The starting design is a 68-residue minibinder that lays its second helix across a mostly helical face of its target, a PIN domain-containing protein from Bacillota.

Target sequence: MLDTNILISGMVFRGPERRLLDTIYHQRLTLVINSYIVEETKEVLQRKFPAHVPVFDRLLSLLKVEFTSMPSPASIAKIRPIIRDPQDAAILASAIEAQPDLFISGDLDLHTPEVGSLIKVLTTAEALKRLINKKFHCG

Starting binder: NKEFKKLIDKLLKKIEEDESSLYKIGAKYMVELAAEDAKKKGITSLKELKKLFKKYFKGDELVEVINQ

Predicted complex (target, then binder):
Amino acid sequence: MLDTNILISGMVFRGPERRLLDTIYHQRLTLVINSYIVEETKEVLQRKFPAHVPVFDRLLSLLKVEFTSMPSPASIAKIRPIIRDPQDAAILASAIEAQPDLFISGDLDLHTPEVGSLIKVLTTAEALKRLINKKFHCG
Amino acid sequence: NKEFKKLIDKLLKKIEEDESSLYKIGAKYMVELAAEDAKKKGITSLKELKKLFKKYFKGDELVEVINQ
Repeated sequence: MLDTNILISGMVFRGPERRLLDTIYHQRLTLVINSYIVEETKEVLQRKFPAHVPVFDRLLSLLKVEFTSMPSPASIAKIRPIIRDPQDAAILASAIEAQPDLFISGDLDLHTPEVGSLIKVLTTAEALKRLINKKFHCG
Repeated sequence: NKEFKKLIDKLLKKIEEDESSLYKIGAKYMVELAAEDAKKKGITSLKELKKLFKKYFKGDELVEVINQ
């Protein structure tokens, strides 16, 4: 599962996030996503990079996508005491409920010991290391 | 039309240099969308064409190619 900022950075800017999305595409990995992440991504794109809204729709059609349910209000309420930002709390609750193989975020608020006790959070660089090394182990 | 085609060909050439297959697909789609919008609006001047394309590629390194 990727947070909204990883998705936007991968679509708009040159960098490791672009390479991460391309790796997901070529390895046919499943992108786990829900309505909250989709709508938040579209909202940010519409405000900052409006021409990328249809590109995001095209991206989702090309990737192998698994849609999961929205996080329950109870799950979000459990997260709110350790995450101030409601957006981050919803994203973290989504990841905990979905139980993805990899949860990837660059947000420092998600890389705390408190969050780490609930779910392992990877940086973009850490995720790339794991995914690239899998390629050699398949041979 | 000639200047329009030149801009599109220049952008597509630069896009094809990127190593990311997924980025190239998305960027080519953006060129297509911008070209369709320019035709719908009846844009014929190079100045206005570049302005529209820079709006589409806001934040992208391709803005430098458009500014040439």

Along that helix, binder Leu22 sits among target Leu21, Tyr25, Leu59 and Leu62, while binder Tyr29, Met30 and Leu33 cover the stretch from target His52 to Arg58. Binder Asp18 and Glu61 form salt bridges with target Arg18. Structures and binding outcomes here all come from computer prediction, with no laboratory measurement. Each round changes the parent, the best binder so far, and is compared with it.

Q: Does Ser20Tyr strengthen or weaken the complex?

A: It is predicted to strengthen it. In the loop before the second helix, serine lies against target Arg18 and hydrogen-bonds to target Asp22. Tyrosine gives up that bond but touches both residues and adds target Arg19. Its broad ring probably suits the long arginine side chains. Tyr20 joins the parent.

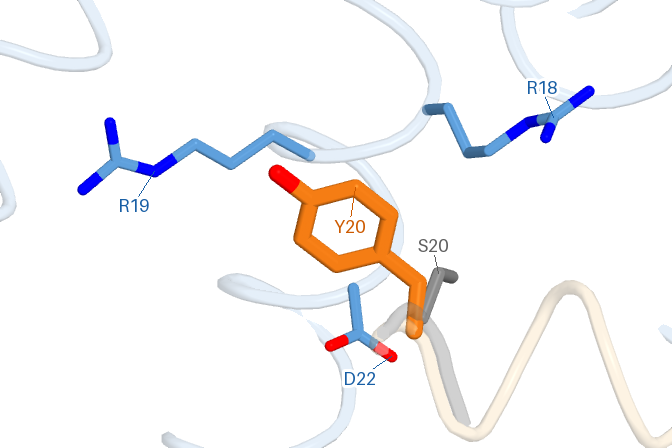
Ser20Tyr beside target Arg18, Arg19 and Asp22, with the old side chain gray, the new one orange and the target's residues blue. Here and below, any dashes link polar atoms that lie close in one sampled model; the text follows the consensus of the predictions, so the two can differ.

Q: Would you keep or drop Leu22Glu + Tyr29Met?

A: Drop it; predicted binding suffers badly, and no reliable complex emerges. Glutamate brings charge to a position surrounded by target leucines and Tyr25. Further along the helix, methionine removes the ring lying on target Pro54, Val55 and Arg58. Either could be responsible.

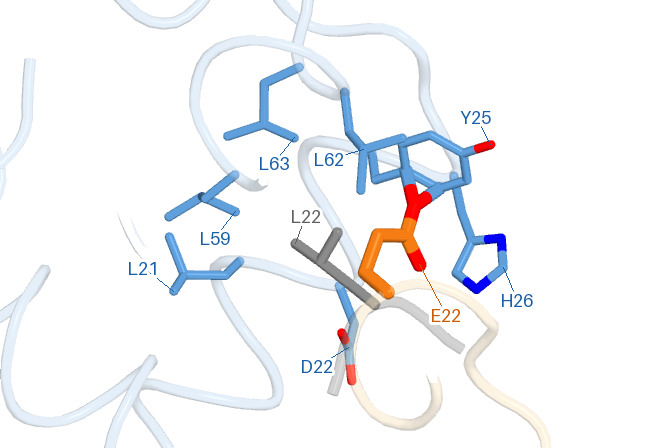
Leu22Glu with target Leu21, Asp22, Tyr25, His26, Leu59, Leu62 and Leu63.

Q: Can you say whether Tyr20Ser + Lys58Asp raises binding?

A: It doesn't; it lowers predicted binding. Serine recovers its hydrogen bond but loses target Arg19, undoing the earlier gain. In the loop before the fourth helix, Lys58 hydrogen-bonds to the backbone of target Lys48, whereas aspartate only grazes target Phe49. Binder Glu61 also loses its salt bridge to target Arg18. The parent stays.

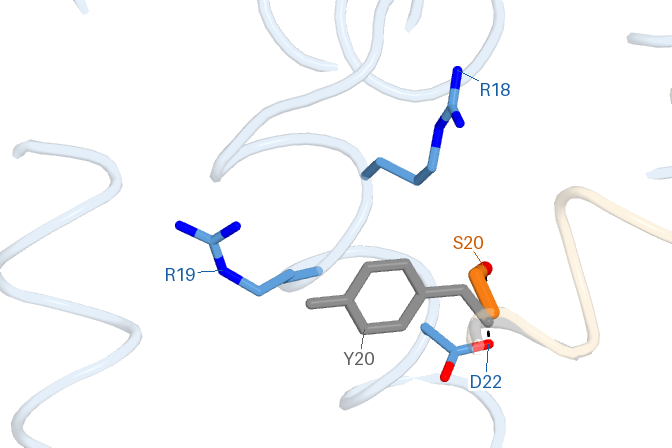
Tyr20Ser beside target Arg18, Arg19 and Asp22.

Q: Does Asp18Ile + Tyr29Lys + Asp60Ala + Glu61Ser reduce the binder's affinity?

A: Yes, predicted affinity falls sharply, leaving no trustworthy pose. The variant removes the acids that pair with target Arg14 and Arg18, along with loop residue Asp60, which only brushes target Val12. It also swaps a ring for a positive charge near target Arg58. These effects cannot be separated, and none of the changes is kept.

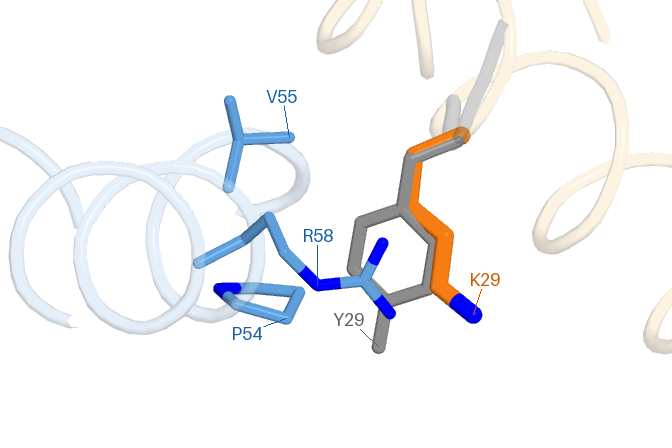
Tyr29Lys laid onto the parent's pose, with target Pro54, Val55 and Arg58.

Q: Would Glu19Gln hurt how this binder sticks?

A: No, the prediction shows no real effect. Both side chains make only glancing contact with target Asp22, so the charge at this loop position seems to matter little. The parent keeps Glu19.

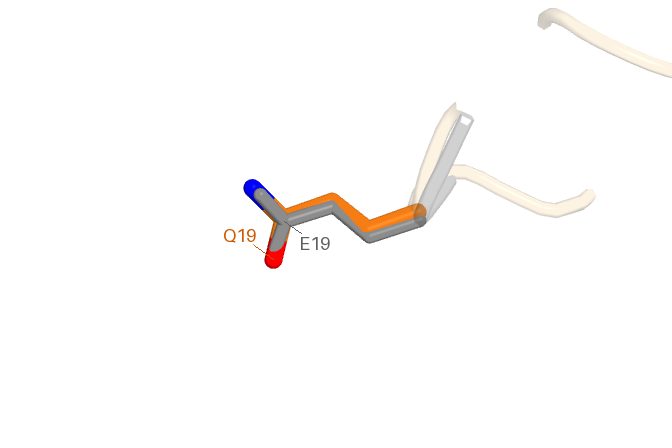
Glu19Gln, with no target residue close enough to be drawn.

Q: How do you judge Leu22Asn + Tyr56Glu: does binding drop?

A: Yes, modelled binding drops steeply, and the binder cannot be placed reliably. Asparagine puts a polar amide into Leu22's hydrophobic surroundings, while glutamate replaces a third-helix ring resting on target Ala51. Both plausibly cost nonpolar contact, and both are discarded.

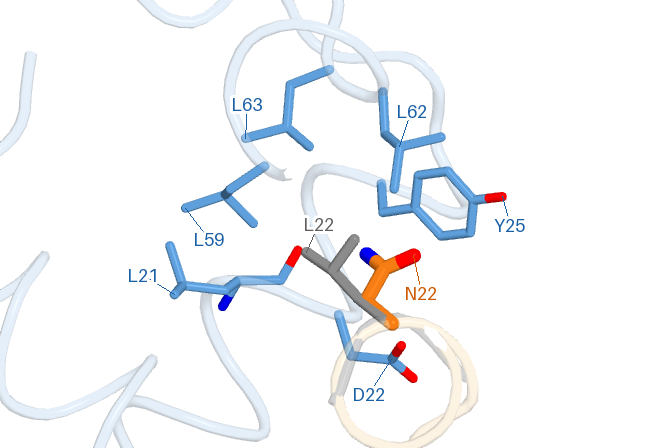
Leu22Asn laid onto the parent's pose, with target Leu21, Asp22, Tyr25, Leu59, Leu62 and Leu63.

Q: Does Gly26Phe + Asp60Asn make the complex stronger or weaker?

A: Stronger, by prediction. Gly26, on the second helix, hardly reaches target Val55. Phenylalanine lies against target Val55, Arg58 and Leu59, apparently filling vacant space, while binder Leu22 gives up Leu59 and gains contact with target Asp22. Asn60 turns a faint touch on target Val12 into a hydrogen bond to its backbone. Either change could supply the gain, and both carry forward.

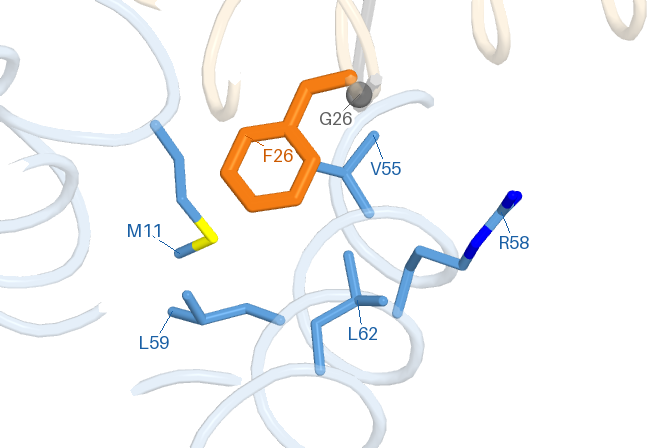
Gly26Phe with target Met11, Val55, Arg58, Leu59 and Leu62.

Q: Is Met30Leu + Lys41Arg one to keep or to drop?

A: Keep it; predicted binding improves. Leucine meets the same target residues as methionine, Ala51, His52 and Val55. Position 41, further along the same helix, makes no lasting target contact with either side chain. The less flexible leucine may fit better, but the contacts do not explain the gain. This is the new parent.

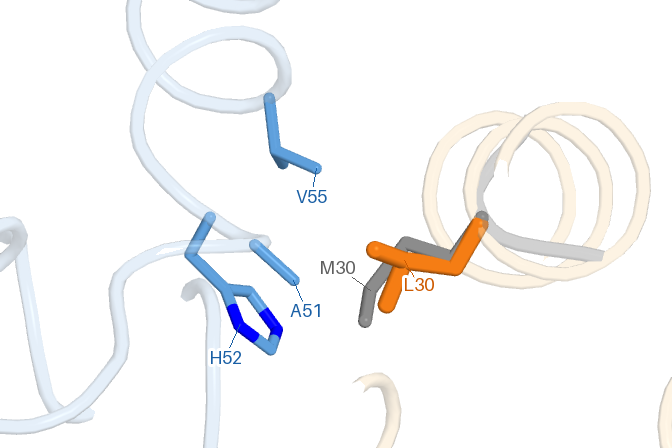
Met30Leu against target Ala51, His52 and Val55.

Q: Would you say Leu22Lys + Phe26Tyr raises binding?

A: It doesn't; predicted binding is far lower, with no dependable pose. Lysine places a charge where leucine meets target Leu21 and Tyr25. Tyrosine adds a hydroxyl to the ring beside target Val55 and Leu59. Burying either polar group could be costly, and the parent stands.

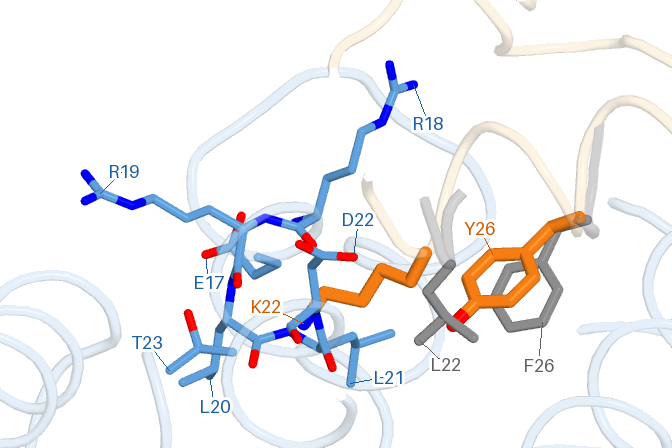
Phe26Tyr + Leu22Lys laid onto the parent's pose, with target Glu17 through Thr23.

Q: Does Leu22Val + Phe26Ala + Leu30Lys + Gly59Trp reduce affinity?

A: Yes, computed affinity collapses, and no convincing complex forms. Two hydrophobic side chains on the second helix shrink, and another becomes charged beside target Val55. Tryptophan adds bulk where the loop glycine skims target Val12, Phe13 and Phe49. Lost packing and crowding are both plausible causes. The variant is dropped.

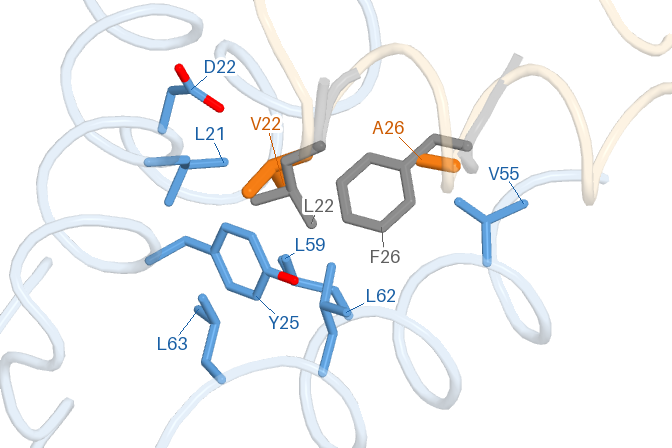
Leu22Val + Phe26Ala with target Leu21, Asp22, Tyr25, Val55, Leu59, Leu62 and Leu63.

Q: Would Asp18Ser + Val31Ile + Leu49Phe + Asn60Ser hurt binding?

A: No, it is actually predicted to help. Ser18 loses the salt bridge to target Arg18, and Ser60 loses the hydrogen bond to target Val12, so neither link looks essential. Binder positions 31 and 49, in the second and third helices, have no persistent target contact before or after. Binder Ser21 gains contact with target Tyr25, while Leu22 eases off target Asp22. These shifts offer no clear explanation, but all four changes enter the parent.

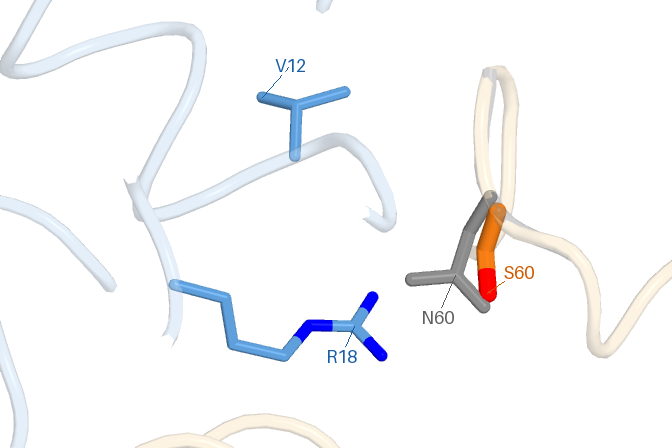
Asn60Ser with target Val12 and Arg18.

Q: Judging Phe26Leu + Leu30Phe + Gly59Leu + Glu61Ser, does binding drop?

A: Yes, it drops heavily in the prediction. Positions 26 and 30 keep their target neighbours, and the new leucine at 59 rests on target Phe13 and Phe49. However, Ser61, on the fourth helix, loses the salt bridge to target Arg18 and scarcely reaches Arg14. Binder Lys58 also lets go of target Lys48 and Phe49. The added bulk may displace this loop, and the parent is retained.

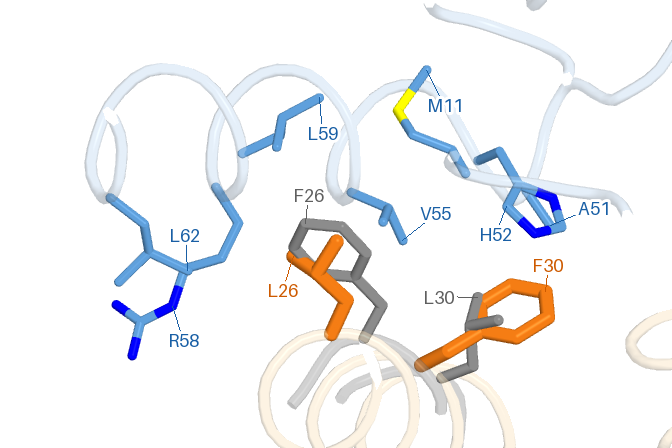
Phe26Leu + Leu30Phe with target Met11, Ala51, His52, Val55, Arg58, Leu59 and Leu62.

Q: Does Ser21Pro + Phe26Ala + Lys58Asp + Gly59Asn strengthen or weaken the complex?

A: It is predicted to weaken it greatly. At the start of the second helix, Ser21 hydrogen-bonds to target Asp22 and His26; proline has neither a backbone NH nor a hydroxyl, and loses both bonds. Ala26 barely reaches the patch phenylalanine covers, and Asp58 loses its hold on the target. Asn59 gains contact with target Phe13, evidently too little to compensate. Nothing carries forward.

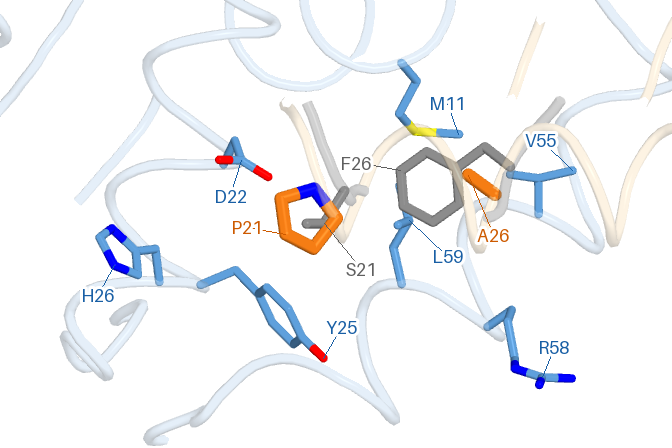
Phe26Ala + Ser21Pro with target Met11, Asp22, Tyr25, His26, Val55, Arg58 and Leu59.

Q: Would you keep Leu22Pro + Phe26Tyr, or drop it?

A: Drop it; expected binding is far poorer, and the pose is unreliable. Proline removes both leucine's hydrophobic reach and the backbone NH available to bond with target Asp22. Tyr26 again brings a hydroxyl toward nonpolar surface, but it is again paired with a change at 22, so its own effect is unknown.

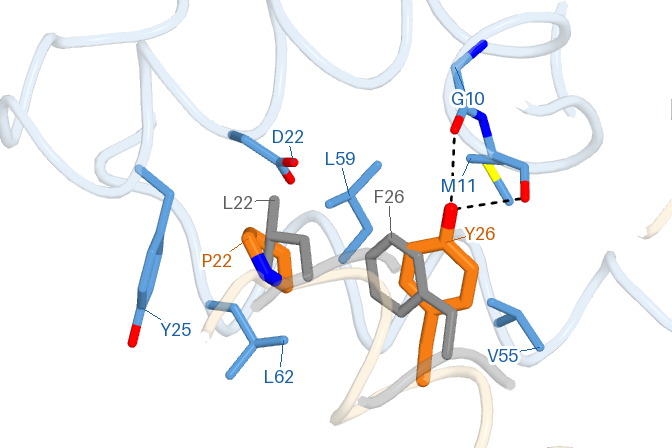
Leu22Pro + Phe26Tyr with target Gly10, Met11, Asp22, Tyr25, Val55, Leu59 and Leu62.

Q: Can you tell whether Leu33Phe + Glu61Asp raises binding?

A: It doesn't; it lowers modelled binding substantially. Phe33, on the second helix, still lies on target Pro54, and Asp61 keeps glutamate's contacts with target Arg14 and Arg18. The visible loss is binder Tyr29's contact with target Pro54. The larger ring may crowd its neighbour, or the shorter acid may strain the fit, but the contacts hardly account for so large a fall. The parent is unchanged.

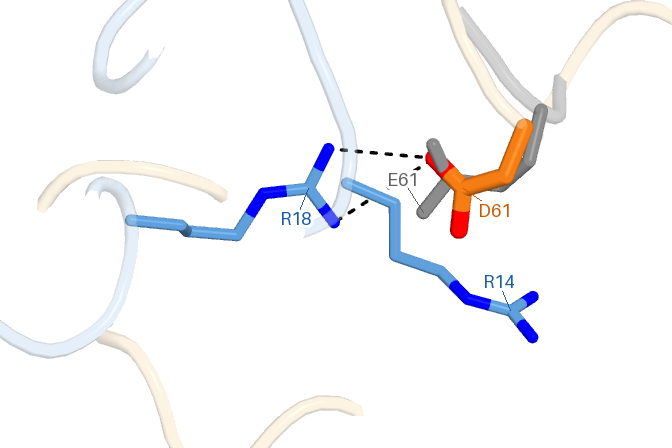
Glu61Asp beside target Arg14 and Arg18.

Q: Does Tyr23Asp + Lys55Ile reduce affinity for the target?

A: Yes, predicted affinity is much reduced. On the second helix, Tyr23 rests against target Arg18, whereas aspartate forms salt bridges with target Arg14 and Arg18. Ile55, on the third helix, just brushes target Ala51 where lysine has no regular contact. Meanwhile binder Tyr20, Leu22 and Phe26 lose target Arg18, Leu62 and Arg58 respectively. Despite some new contacts, the helix seems to settle less favorably, and the variant is set aside.

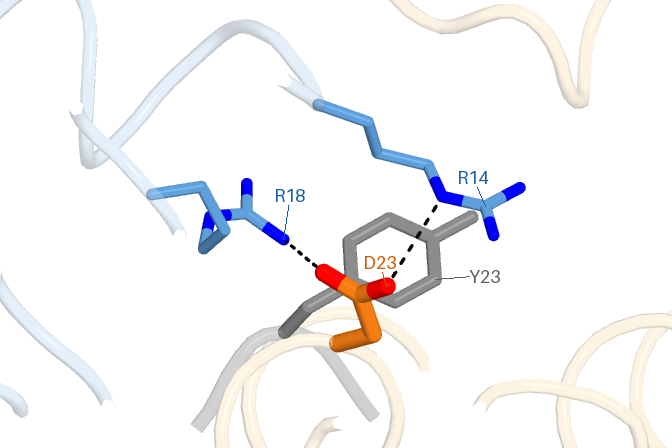
Tyr23Asp beside target Arg14 and Arg18.

Q: Would Lys58Leu + Glu61His hurt how the binder sticks?

A: Yes, it is predicted to hurt considerably. Leucine cannot donate lysine's hydrogen bond to the backbone of target Lys48, and only skims nearby residues. Histidine hydrogen-bonds to target Arg14 but loses the salt bridge to Arg18. Binder Ser21 and Phe26 also lose target Tyr25 and Arg58, suggesting that the disturbance spreads. The parent remains.

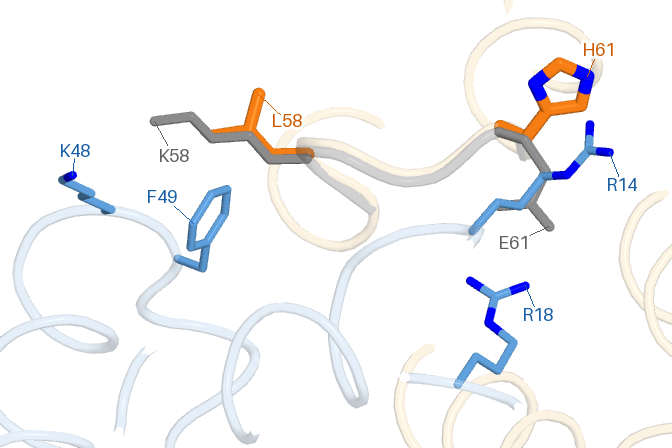
Lys58Leu + Glu61His with target Arg14, Arg18, Lys48 and Phe49.

The best design overall comes from round 11. It carries Asp18Ser + Ser20Tyr + Gly26Phe + Met30Leu + Val31Ile + Lys41Arg + Leu49Phe + Asp60Ser, has a confidently modelled interface, and is predicted to bind far better than the start.

Final binder: NKEFKKLIDKLLKKIEESEYSLYKIFAKYLIELAAEDAKKRGITSLKEFKKLFKKYFKGSELVEVINQ

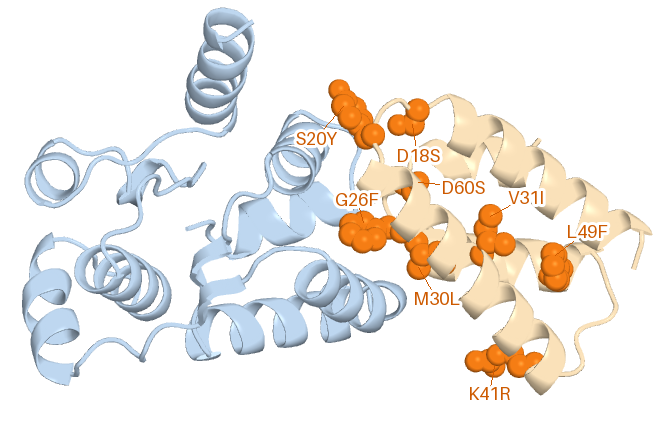
The whole final complex, with the target pale blue, the binder pale orange and side chains that differ from the start as orange spheres.

For this target, the predictions favor a hydrophobic stripe along the binder's second helix: Leu22 against target Leu21, Tyr25 and Leu62, Phe26 over target Val55, Arg58 and Leu59, and Tyr29, Leu30 and Leu33 along the stretch from target Ala51 to Arg58. They also favor tyrosines at binder positions 20 and 23, beside target Arg18. Polar links frame the stripe, with binder Ser21 bonding to target Asp22 and His26, binder Lys58 reaching the backbone of target Lys48, and binder Glu61 pairing with target Arg18.

The predictions argue against putting charge into the stripe, shrinking Leu22 or Phe26, placing proline at 21 or 22, enlarging Gly59, or replacing Lys58 or Glu61. These warnings come from combined changes, and only Tyr20's predicted benefit is isolated. Binder positions 18, 19 and 60 look more tolerant, and an extra salt bridge does not guarantee better predicted binding when the surrounding packing shifts.